# Changes to a nanobody at the helical face of an EthD domain-containing protein

The target is an EthD domain-containing protein from Leotiomycetes. The site is chemically mixed: Phe3, Leu76, Phe85, Leu88, Pro89 and Phe98 offer greasy, partly aromatic surface, while Lys77, Asp79, Arg83, Glu86 and Glu95 place charges close by. A binder must cover the first group without leaving the second poorly matched.

Structures and outcomes alike were computed, with each outcome judged from a modelled interface, and nothing here was measured.

Target sequence: MSFKVTVMYPNKLDTVFNMEHYLSNHMPLAEKIWGPLGLLNWELVEVVAGVDGKQSTFSVVNILTWNDGASYSAALKADDAARIFEDLPLVCNHEPIFVAGNVVARG

Starting nanobody (VHH): QVQLVESGGGLVQPGGSLRLSCAASGSISSLNLVGWYRQAPGEQRESVASMFRNLPPTYADSVKGRFTISRDNAKNTVALQMNSLKPEDTAVYYCHALRFEGWDVDFYWGQGTQVTVSS

A model of the two together, with the target as the first chain:
Amino acid sequence: MSFKVTVMYPNKLDTVFNMEHYLSNHMPLAEKIWGPLGLLNWELVEVVAGVDGKQSTFSVVNILTWNDGASYSAALKADDAARIFEDLPLVCNHEPIFVAGNVVARG
Amino acid sequence: QVQLVESGGGLVQPGGSLRLSCAASGSISSLNLVGWYRQAPGEQRESVASMFRNLPPTYADSVKGRFTISRDNAKNTVALQMNSLKPEDTAVYYCHALRFEGWDVDFYWGQGTQVTVSS
């Protein structure tokens, strides 16, 4: 079973998320560097509402699928990962939250 | 928990120099990325200089040859030496760091220090 890392960007009144930069620059960079290191795919969700009908805490959510947790942990520390993390503040004016875990079931 | 506090900003004439310092409350040796970002009014935030783990520093093209980032693990500080300052270097400069712990990515920012280059 694969390993999931969910990257969630805050939805605050002053949040600015640069979707064009994310899709055209940040994610291609991440694929280039992390693809060989175990990043299998990613799914970007532009959040439209919370499940309770209220405004969502997060505006954009990226669901990354990794080969395993060890690959993810090593990829964070790879020399070339510097370029990804140096670029991250250009994506959003608020830092994302990373949640990581094992896939224990599928439906 | 790491707190970052910048110092050394101020007003300087074109061609002058400033040295920014960033003091960390936790061990700086545990930080995987340390660096400086800047933001001028109405502009996007940009990376100025950074050090990732044991790699040589990286610099924005606009500051290469003029700025030098350094790290003093014993003093628990990161510095930015800024020489040959230009009016376009005017911005708030932020110390920034990342720490990886297990699966977690922790982000740290300083409060910022103003650098103004004006005659």
């Amino acid at each position: 079973m694969s390993f999931k890392v969910t990257v969630m960007y805050p939805n605050k009144l002053d949040t600015v998320f640069n979707m064009e930069h994310y899709l055209s620059n940040h994610m291609p960079l991440a694929e280039k560097i992390w693809g060989p290191l175990g990043l299998l795919n990613w799914e970007l969700v532009e959040v439209v509402a919370g499940v309770d009908g209220k405004q969502s805490t997060f505006s954009v959510v990226n669901i990354l699928t990794w080969n395993d947790g060890a690959s993810y942990s090593a990829a964070l520390k790879a020399d070339d990962a510097a370029r990804i993390f140096e670029d991250l503040p250009l994506v959003c004016n608020h830092e994302p939250i990373f949640v990581a875990g094992n896939v224990v079931a599928r439906g | 928990q790491v707190q970052l506090v910048e110092s050394g900003g101020g007003l300087v004439q074109p061609g002058g120099s400033l040295r920014l310092s960033c003091a960390a409350s936790g061990s700086i040796s545990s930080l995987n990325l340390v660096g400086w970002y800047r933001q001028a009014p109405g502009e996007q935030r940009e990376s100025v200089a950074s050090m990732f783990r044991n790699l040589p520093p990286t610099y924005a093209d606009s500051v290469k040859g003029r700025f030098t980032i350094s790290r003093d693990n014993a003093k628990n500080t990161v510095a930015l030496q800024m020489n040959s300052l230009k009016p376009e270097d005017t911005a708030v400069y932020y110390c920034h760091a990342l720490r990886f712990e297990g699966w977690d990515v922790d982000f740290y920012w300083g409060q910022g220090t103003q650098v103004t280059v004006s005659s």

Residues are numbered sequentially along each chain, not by an antibody scheme. In the starting model, the binder's CDR3 covered much of the greasy surface, CDR2 faced the charged helix residues, and framework residues Tyr37, Arg45 and Trp109 met the target around Glu86, Pro89 and Glu95. Each design below was compared with the running best, the best design up to that point.

## S50H + R53W

Both changes were in CDR2 of the starting design. Ser50 hydrogen-bonded to the target's Glu86 and packed against it, and the side chain of Arg53 hydrogen-bonded to the backbone of the target's Lys77. Predicted affinity decreased, and the running best stayed as it was. His50 still packed against Glu86 and Trp53 against Lys77, but both hydrogen bonds were gone. Losing the one from Arg53 probably contributed, though the two changes were not separated.

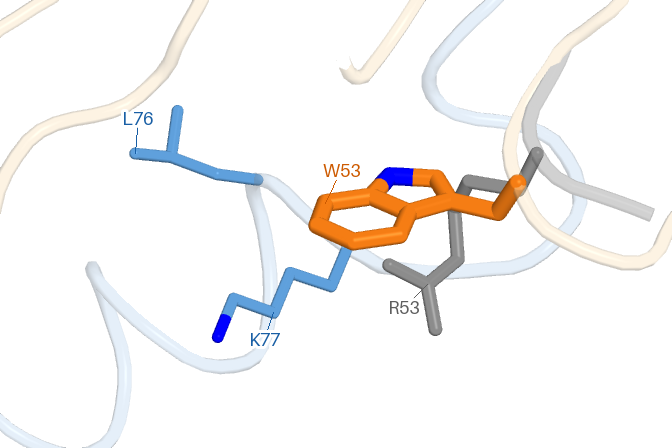
Close-up of R53W beside the target's Leu76 and Lys77, with the old side chain in gray, the new one in orange and the target in blue. Only one of the repeated predictions is pictured each time, with dashes for its possible hydrogen bonds; a bond that most other predictions lack is treated as absent in the text.

## L55P + W103Y + V105I

In CDR2, Leu55 packed against the target's Asp79. In CDR3, Trp103 packed against Phe3, Gly69, Tyr72, Ser73 and Ala100, with a hydrogen bond from its backbone to Tyr72, while Val105 lay against Leu76 and Phe98. The combination brought a large decrease in predicted affinity and was not kept. The model did not settle on a trustworthy placement, so no new contacts can be read and no single change can be blamed.

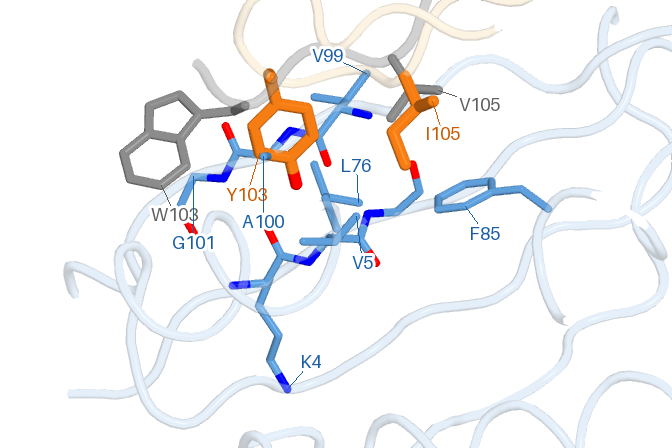
Close-up of W103Y and V105I, laid onto the earlier design's pose, near target residues including Leu76, Phe85 and Ala100.

## V34I + W103Y + V105I

Val34, in CDR1, had no steady contact with the target; Trp103 and Val105 had the contacts just described. Predicted affinity increased, and all three changes were carried forward. Tyr103 kept its backbone hydrogen bond to the target's Tyr72 and its packing on Phe3, Gly69, Tyr72 and Ala100, giving up only Ser73. Ile105 added Phe85 to Leu76 and Phe98, which suits a slightly larger greasy side chain. Ile34 still made no steady contact. Since W103Y and V105I were also in the previous design, L55P becomes the likelier source of that failure, although V34I was absent there.

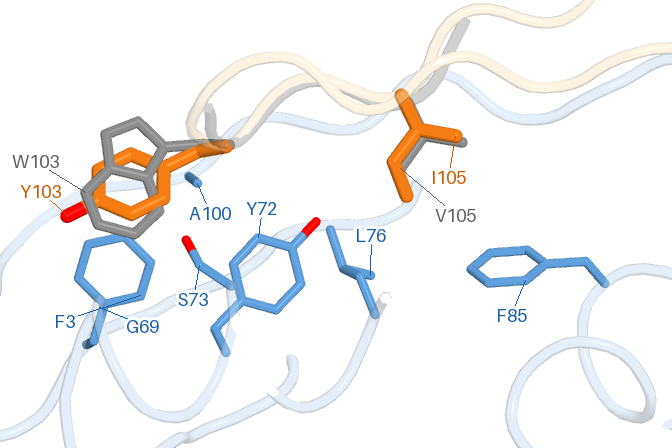
Close-up of W103Y and V105I with the target's Phe3, Gly69, Tyr72, Ser73, Leu76, Phe85 and Ala100.

## T58K + G102D + F107W

Thr58 in CDR2 only grazed the target's Glu86, and Gly102 in CDR3 only grazed Ser73. Phe107, also in CDR3, packed against Leu88, Glu95 and Phe98. The result was a large decrease in predicted affinity, so the running best was unchanged. Yet Lys58 formed a salt bridge with Glu86, the backbone of Asp102 hydrogen-bonded to Ser73, and Trp107 reached more of the target, including Phe85 and Pro96. Tyr103 did lose its backbone hydrogen bond to Tyr72, but the contacts as a whole do not explain so large a drop.

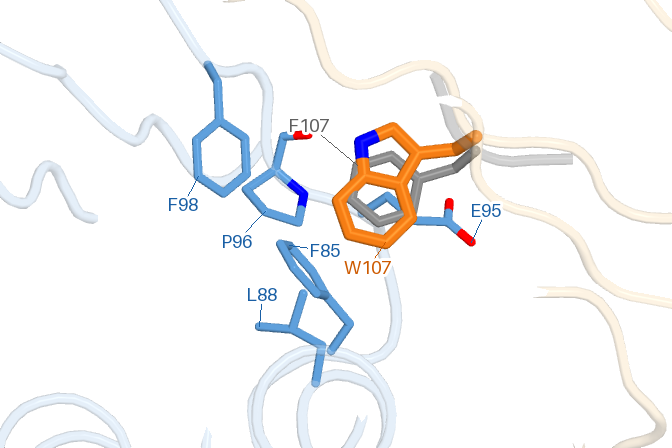
Close-up of F107W with the target's Phe85, Leu88, Glu95, Pro96 and Phe98.

## L33Y + T58V + I105A

Leu33 in CDR1 had weak contact with the target's Ala82, Phe85 and Glu86, and Thr58 had little with Glu86. Ile105 packed against Leu76, Phe85 and Phe98. With all three replaced, predicted affinity decreased by a wide margin, and none was kept. Tyr33 now packed on Ala82 and Glu86, but Val58 and Ala105 had no steady contact. Alanine is probably too small to replace isoleucine's greasy surface, although the design cannot isolate that effect.

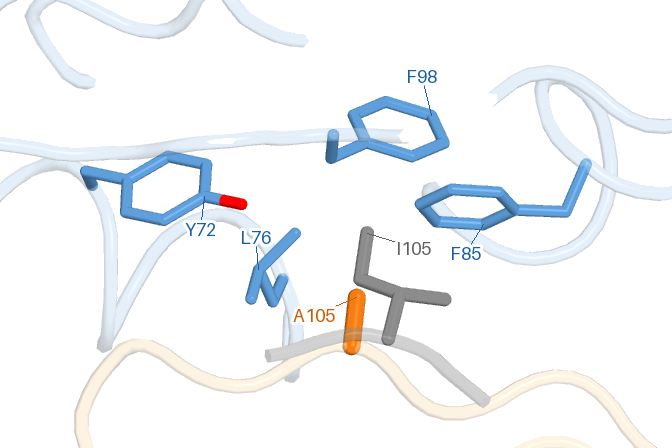
Close-up of I105A with the target's Tyr72, Leu76, Phe85 and Phe98.

## F107E

This single change replaced Phe107, which packed against the target's Leu88, Glu95 and Phe98. It caused a large decrease in predicted affinity, and phenylalanine was retained. No confident placement emerged, so the new contacts are unknown. The likely reason is charge: glutamate would bring a negative group to a greasy spot that already has the target's Glu95 beside it.

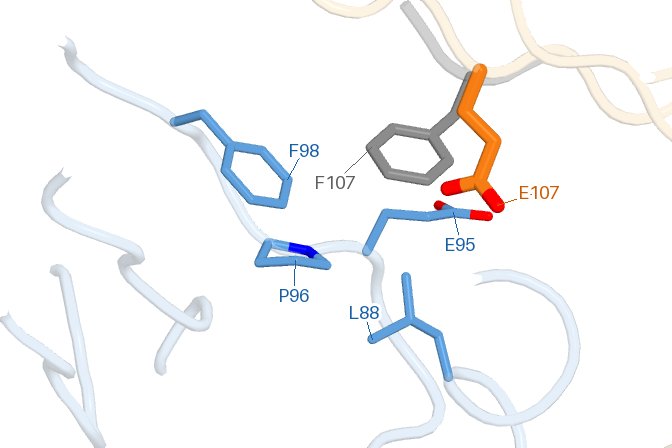
Close-up of F107E, laid onto the earlier design's pose, with the target's Leu88, Glu95, Pro96 and Phe98.

## S50N + R53A + Y103T

In the running best, Ser50 hydrogen-bonded to the target's Glu86. Arg53 hydrogen-bonded to the backbone of Lys77, packed on that residue and formed a salt bridge with Asp79. Tyr103 packed against Phe3, Gly69, Tyr72 and Ala100, with its backbone hydrogen bond to Tyr72. Changing all three decreased predicted affinity, and the running best stood. Asn50 packed on Glu86, Ala53 had no steady contact, and Thr103 kept the backbone hydrogen bond but packed only on Tyr72 and Ala100. The smaller side chains at 53 and 103 plausibly left too much uncovered, in shares that cannot be divided.

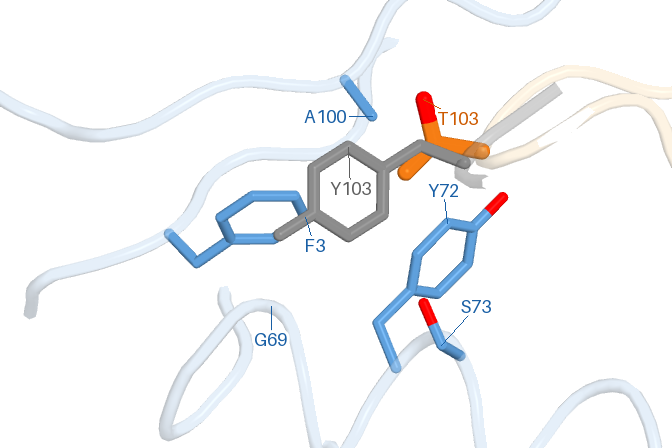
Close-up of Y103T with the target's Phe3, Gly69, Tyr72, Ser73 and Ala100.

## T58R

Thr58 had only marginal contact with the target's Glu86. Replacing it alone increased predicted affinity, and T58R joined the running best. Arg58 formed a salt bridge with Glu86, while also sitting near the like-charged Arg83. The attraction between opposite charges probably outweighed that repulsion.

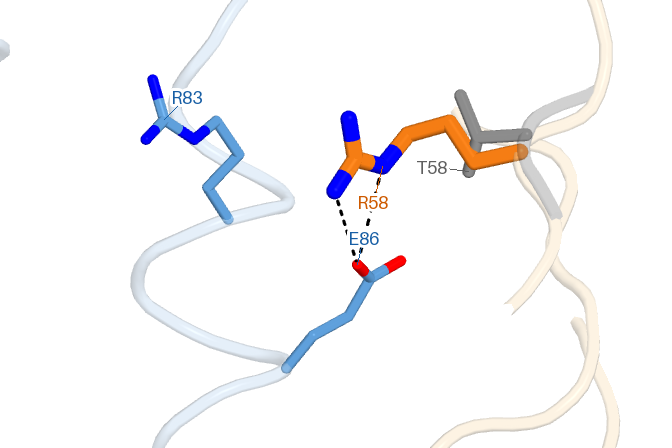
Close-up of T58R with the target's Arg83 and Glu86.

## L33P + F100W

Leu33 made slight contact with the target's Ala82 and Glu86, while Phe100 in CDR3 packed against Leu76, Lys77 and Phe85. Predicted affinity fell, with a large decrease, and neither change was kept. Pro33 packed on Phe85 and Glu86, but Trp100 held only Lys77. Phe52 also lost Lys77, and the backbone hydrogen bond from Gly102 to Ser73 disappeared. Poorer cover of Leu76 and Phe85 by residue 100 may be part of the cause, though L33P confounds the comparison.

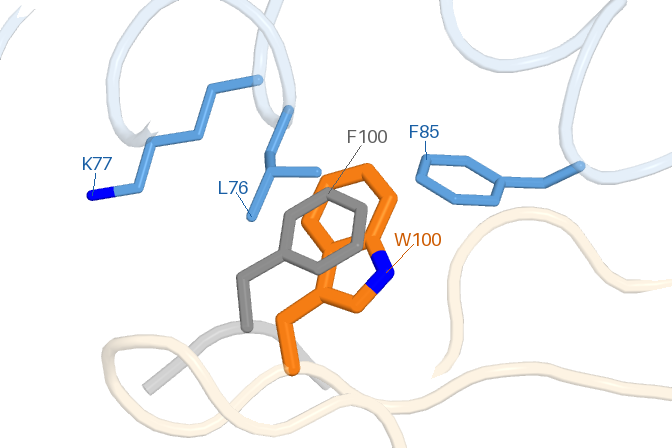
Close-up of F100W with the target's Leu76, Lys77 and Phe85.

## R58K + Y103I + F107L

Arg58 was in its salt bridge with the target's Glu86, Tyr103 packed around Tyr72 with its backbone hydrogen bond, and Phe107 covered Leu88, Glu95 and Phe98. Altering them together gave a large decrease in predicted affinity, leaving the running best in place. The model offered no reliable placement, so contacts cannot account for the drop. Both CDR3 changes removed an aromatic ring, which may matter, but the three effects remain entangled.

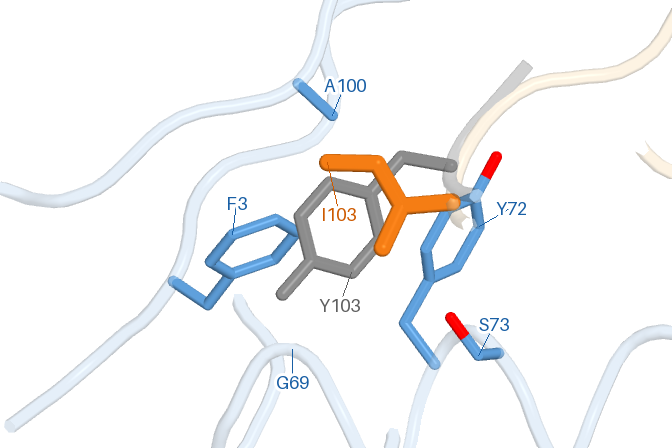
Close-up of Y103I, laid onto the earlier design's pose, with the target's Phe3, Gly69, Tyr72, Ser73 and Ala100.

## S50D + R53I

Ser50 hydrogen-bonded to the target's Glu86, and Arg53 held both Lys77 and Asp79. The pair of changes produced a large decrease in predicted affinity and was dropped. Again, no confident placement was found. Charge offers a plausible reason: Asp50 would face the like-charged Glu86, while Ile53 could not form a salt bridge with Asp79.

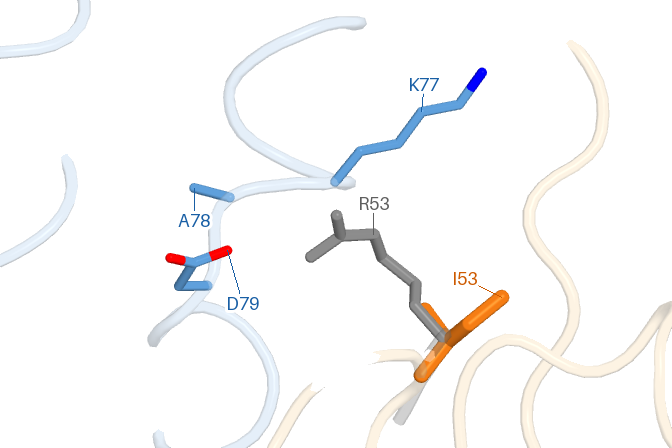
Close-up of R53I with the target's Lys77, Ala78 and Asp79.

## F52Y + Y103K

Phe52 in CDR2 packed against the target's Lys77, Asp79 and Ala82, and Tyr103 had its usual contacts around Tyr72. Predicted affinity showed a large decrease, and both original residues stayed. Tyr52 gained a side-chain hydrogen bond to the backbone of Leu76 and packed on Phe85, but lost Lys77. Lys103 still packed on Phe3, Tyr72 and Ala100, without Gly69 or the backbone hydrogen bond. A charged, non-aromatic side chain probably suits the spot at 103 poorly, though F52Y may have contributed.

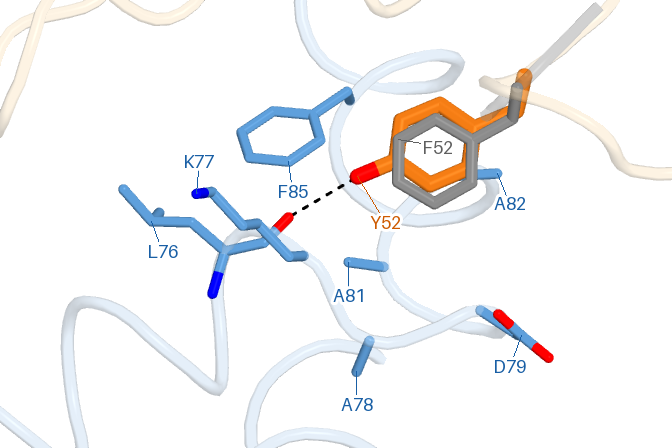
Close-up of F52Y with target residues including Leu76, Lys77, Asp79, Ala82 and Phe85.

## Y103I

Here position 103 was changed alone. Tyr103 packed against the target's Phe3, Gly69, Tyr72 and Ala100, and its backbone hydrogen-bonded to Tyr72. Predicted affinity decreased, so tyrosine stayed. Ile103 packed only on Tyr72, and the backbone hydrogen bonds from residues 103 and 102 were both lost. The smaller, non-aromatic side chain probably covers too little of this surface.

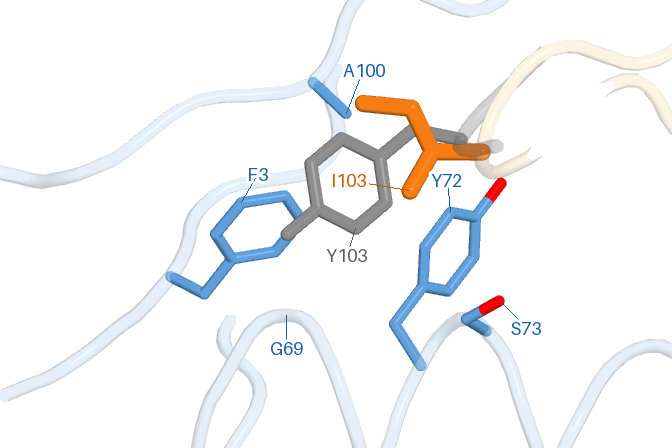
Close-up of Y103I with the target's Phe3, Gly69, Tyr72, Ser73 and Ala100.

## S50L + L98I

Ser50 hydrogen-bonded to the target's Glu86, and Leu98 in CDR3 packed against Phe85. Predicted affinity increased, and both changes were carried forward. Leu50 packed on Glu86 without the hydrogen bond, and Ile98 kept its place on Phe85. Elsewhere, the side chain of Tyr37 hydrogen-bonded to the backbone of Glu86, Ser47 hydrogen-bonded to Glu86, and Trp109 packed on Pro89. These added framework contacts may explain the gain, but neither change can claim it alone.

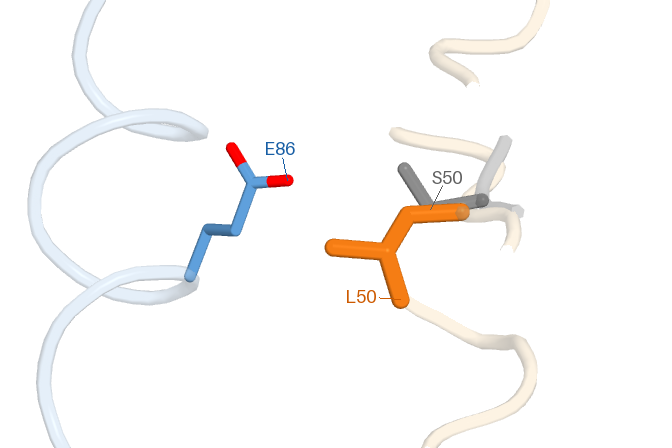
Close-up of S50L with the target's Glu86.

## L33F

Leu33 only skimmed the target's Phe85. Predicted affinity was essentially unchanged after this single change, and leucine was kept. Phe33 packed on Ala82, Phe85 and Glu86, but Gln44 lost its hydrogen bond to the backbone of Leu90 and Phe100 no longer packed on Lys77. The gains and losses may have roughly cancelled.

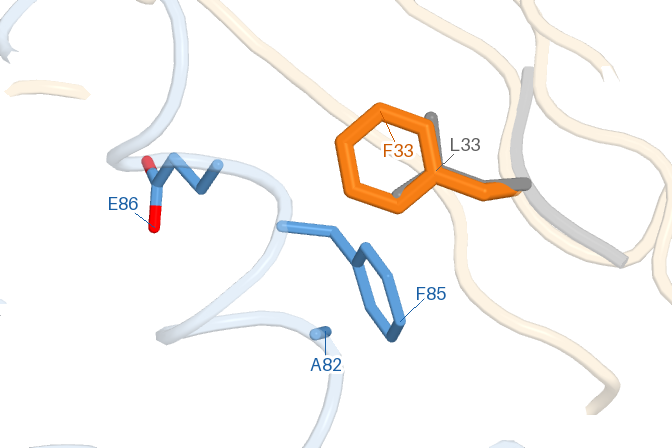
Close-up of L33F with the target's Ala82, Phe85 and Glu86.

## L33I + F52N

Leu33 had its slight contact with the target's Phe85, and Phe52 packed on Lys77, Asp79 and Ala82. Predicted affinity decreased, and the running best held. Ile33 packed on Ala82 and Phe85, but Asn52 made only weak contact, and the unchanged Arg53 lost its hold on both Lys77 and Asp79. The smaller, polar asparagine was probably a poor substitute for phenylalanine's greasy surface.

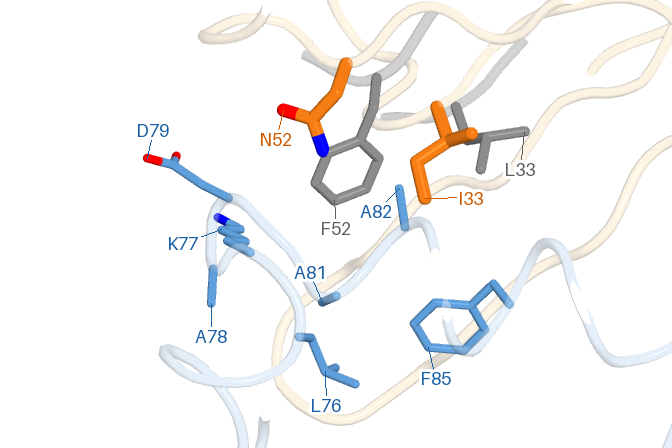
Close-up of L33I and F52N with target residues including Lys77, Asp79, Ala82 and Phe85.

## R53P + Y103W

Arg53 held the target's Lys77 and Asp79, and Tyr103 packed on Phe3, Gly69, Tyr72 and Ala100. Together the changes caused a large decrease in predicted affinity, and neither was kept. Trp103 retained the backbone hydrogen bond to Tyr72 and added a side-chain one to the backbone of Gly69. Pro53, however, had no steady contact, and neighboring Phe52 lost Lys77 and Asp79. Proline's inability to replace arginine's charge is a likely factor, though not an isolated one.

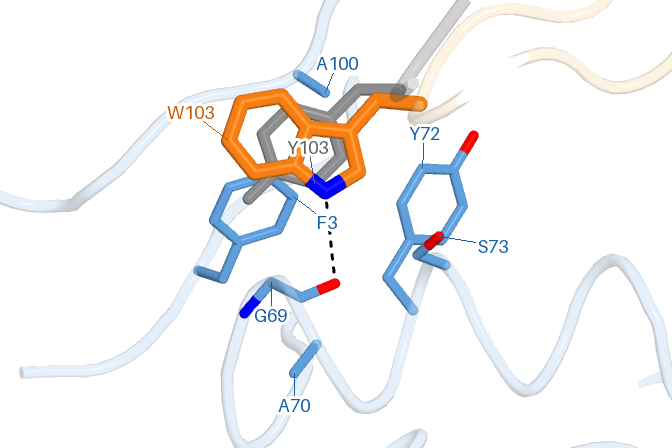
Close-up of Y103W with target residues including Phe3, Gly69, Tyr72, Ser73 and Ala100.

## The final sequence

The best design carried V34I + S50L + T58R + L98I + W103Y + V105I. Relative to the start, its predicted affinity showed a large increase.

Final nanobody: QVQLVESGGGLVQPGGSLRLSCAASGSISSLNLIGWYRQAPGEQRESVALMFRNLPPRYADSVKGRFTISRDNAKNTVALQMNSLKPEDTAVYYCHAIRFEGYDIDFYWGQGTQVTVSS

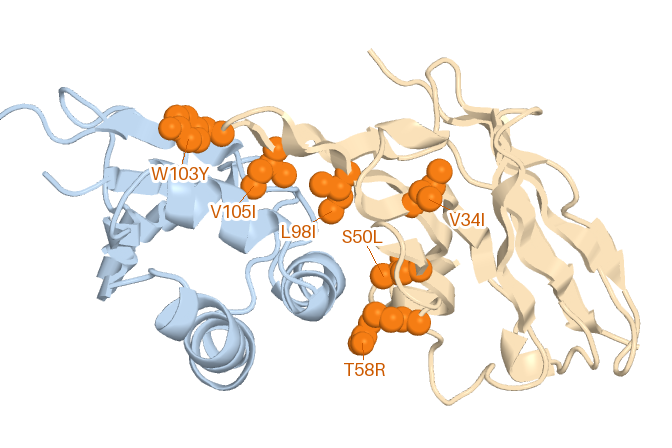
The whole final complex, with the target in pale blue, the binder in pale orange and the side chains that differ from the start as orange spheres.

## What this target wants from a binder

The predictions favor a greasy CDR3 core. Phe107 suits the surface of Leu88 and Phe98: glutamate failed there alone, and tryptophan and leucine failed in combinations. Isoleucine at 105 and 98 came with gains, though never alone, and alanine at 105 appeared in a poor design. Phe100 is best kept, since tryptophan lost contact with Leu76 and Phe85, albeit beside L33P.

At 103, tyrosine is favored. Isoleucine was worse alone, and threonine, lysine and a return to tryptophan all appeared in weaker combinations. Tyrosine's own advantage over tryptophan was never isolated.

In CDR2, charge needs matching. Arg58, tested alone, favors pairing with Glu86; lysine can form the same salt bridge, but the designs containing it did poorly. Arg53 is worth keeping for Lys77 and Asp79, as every design that replaced it with tryptophan, alanine, isoleucine or proline was predicted to bind less well, always alongside another change. Phe52 looks preferable to tyrosine or asparagine, with the same caution. At 50, leucine came with a gain; histidine, asparagine and aspartate did not, and an acid facing Glu86 is best avoided.

Position 33 seems more tolerant, since phenylalanine made no difference there. Proline at 55 is a risk, though not a proven fault. Finally, added contacts alone are a weak guide: the design with Trp107 gained several and was still predicted to bind far less well.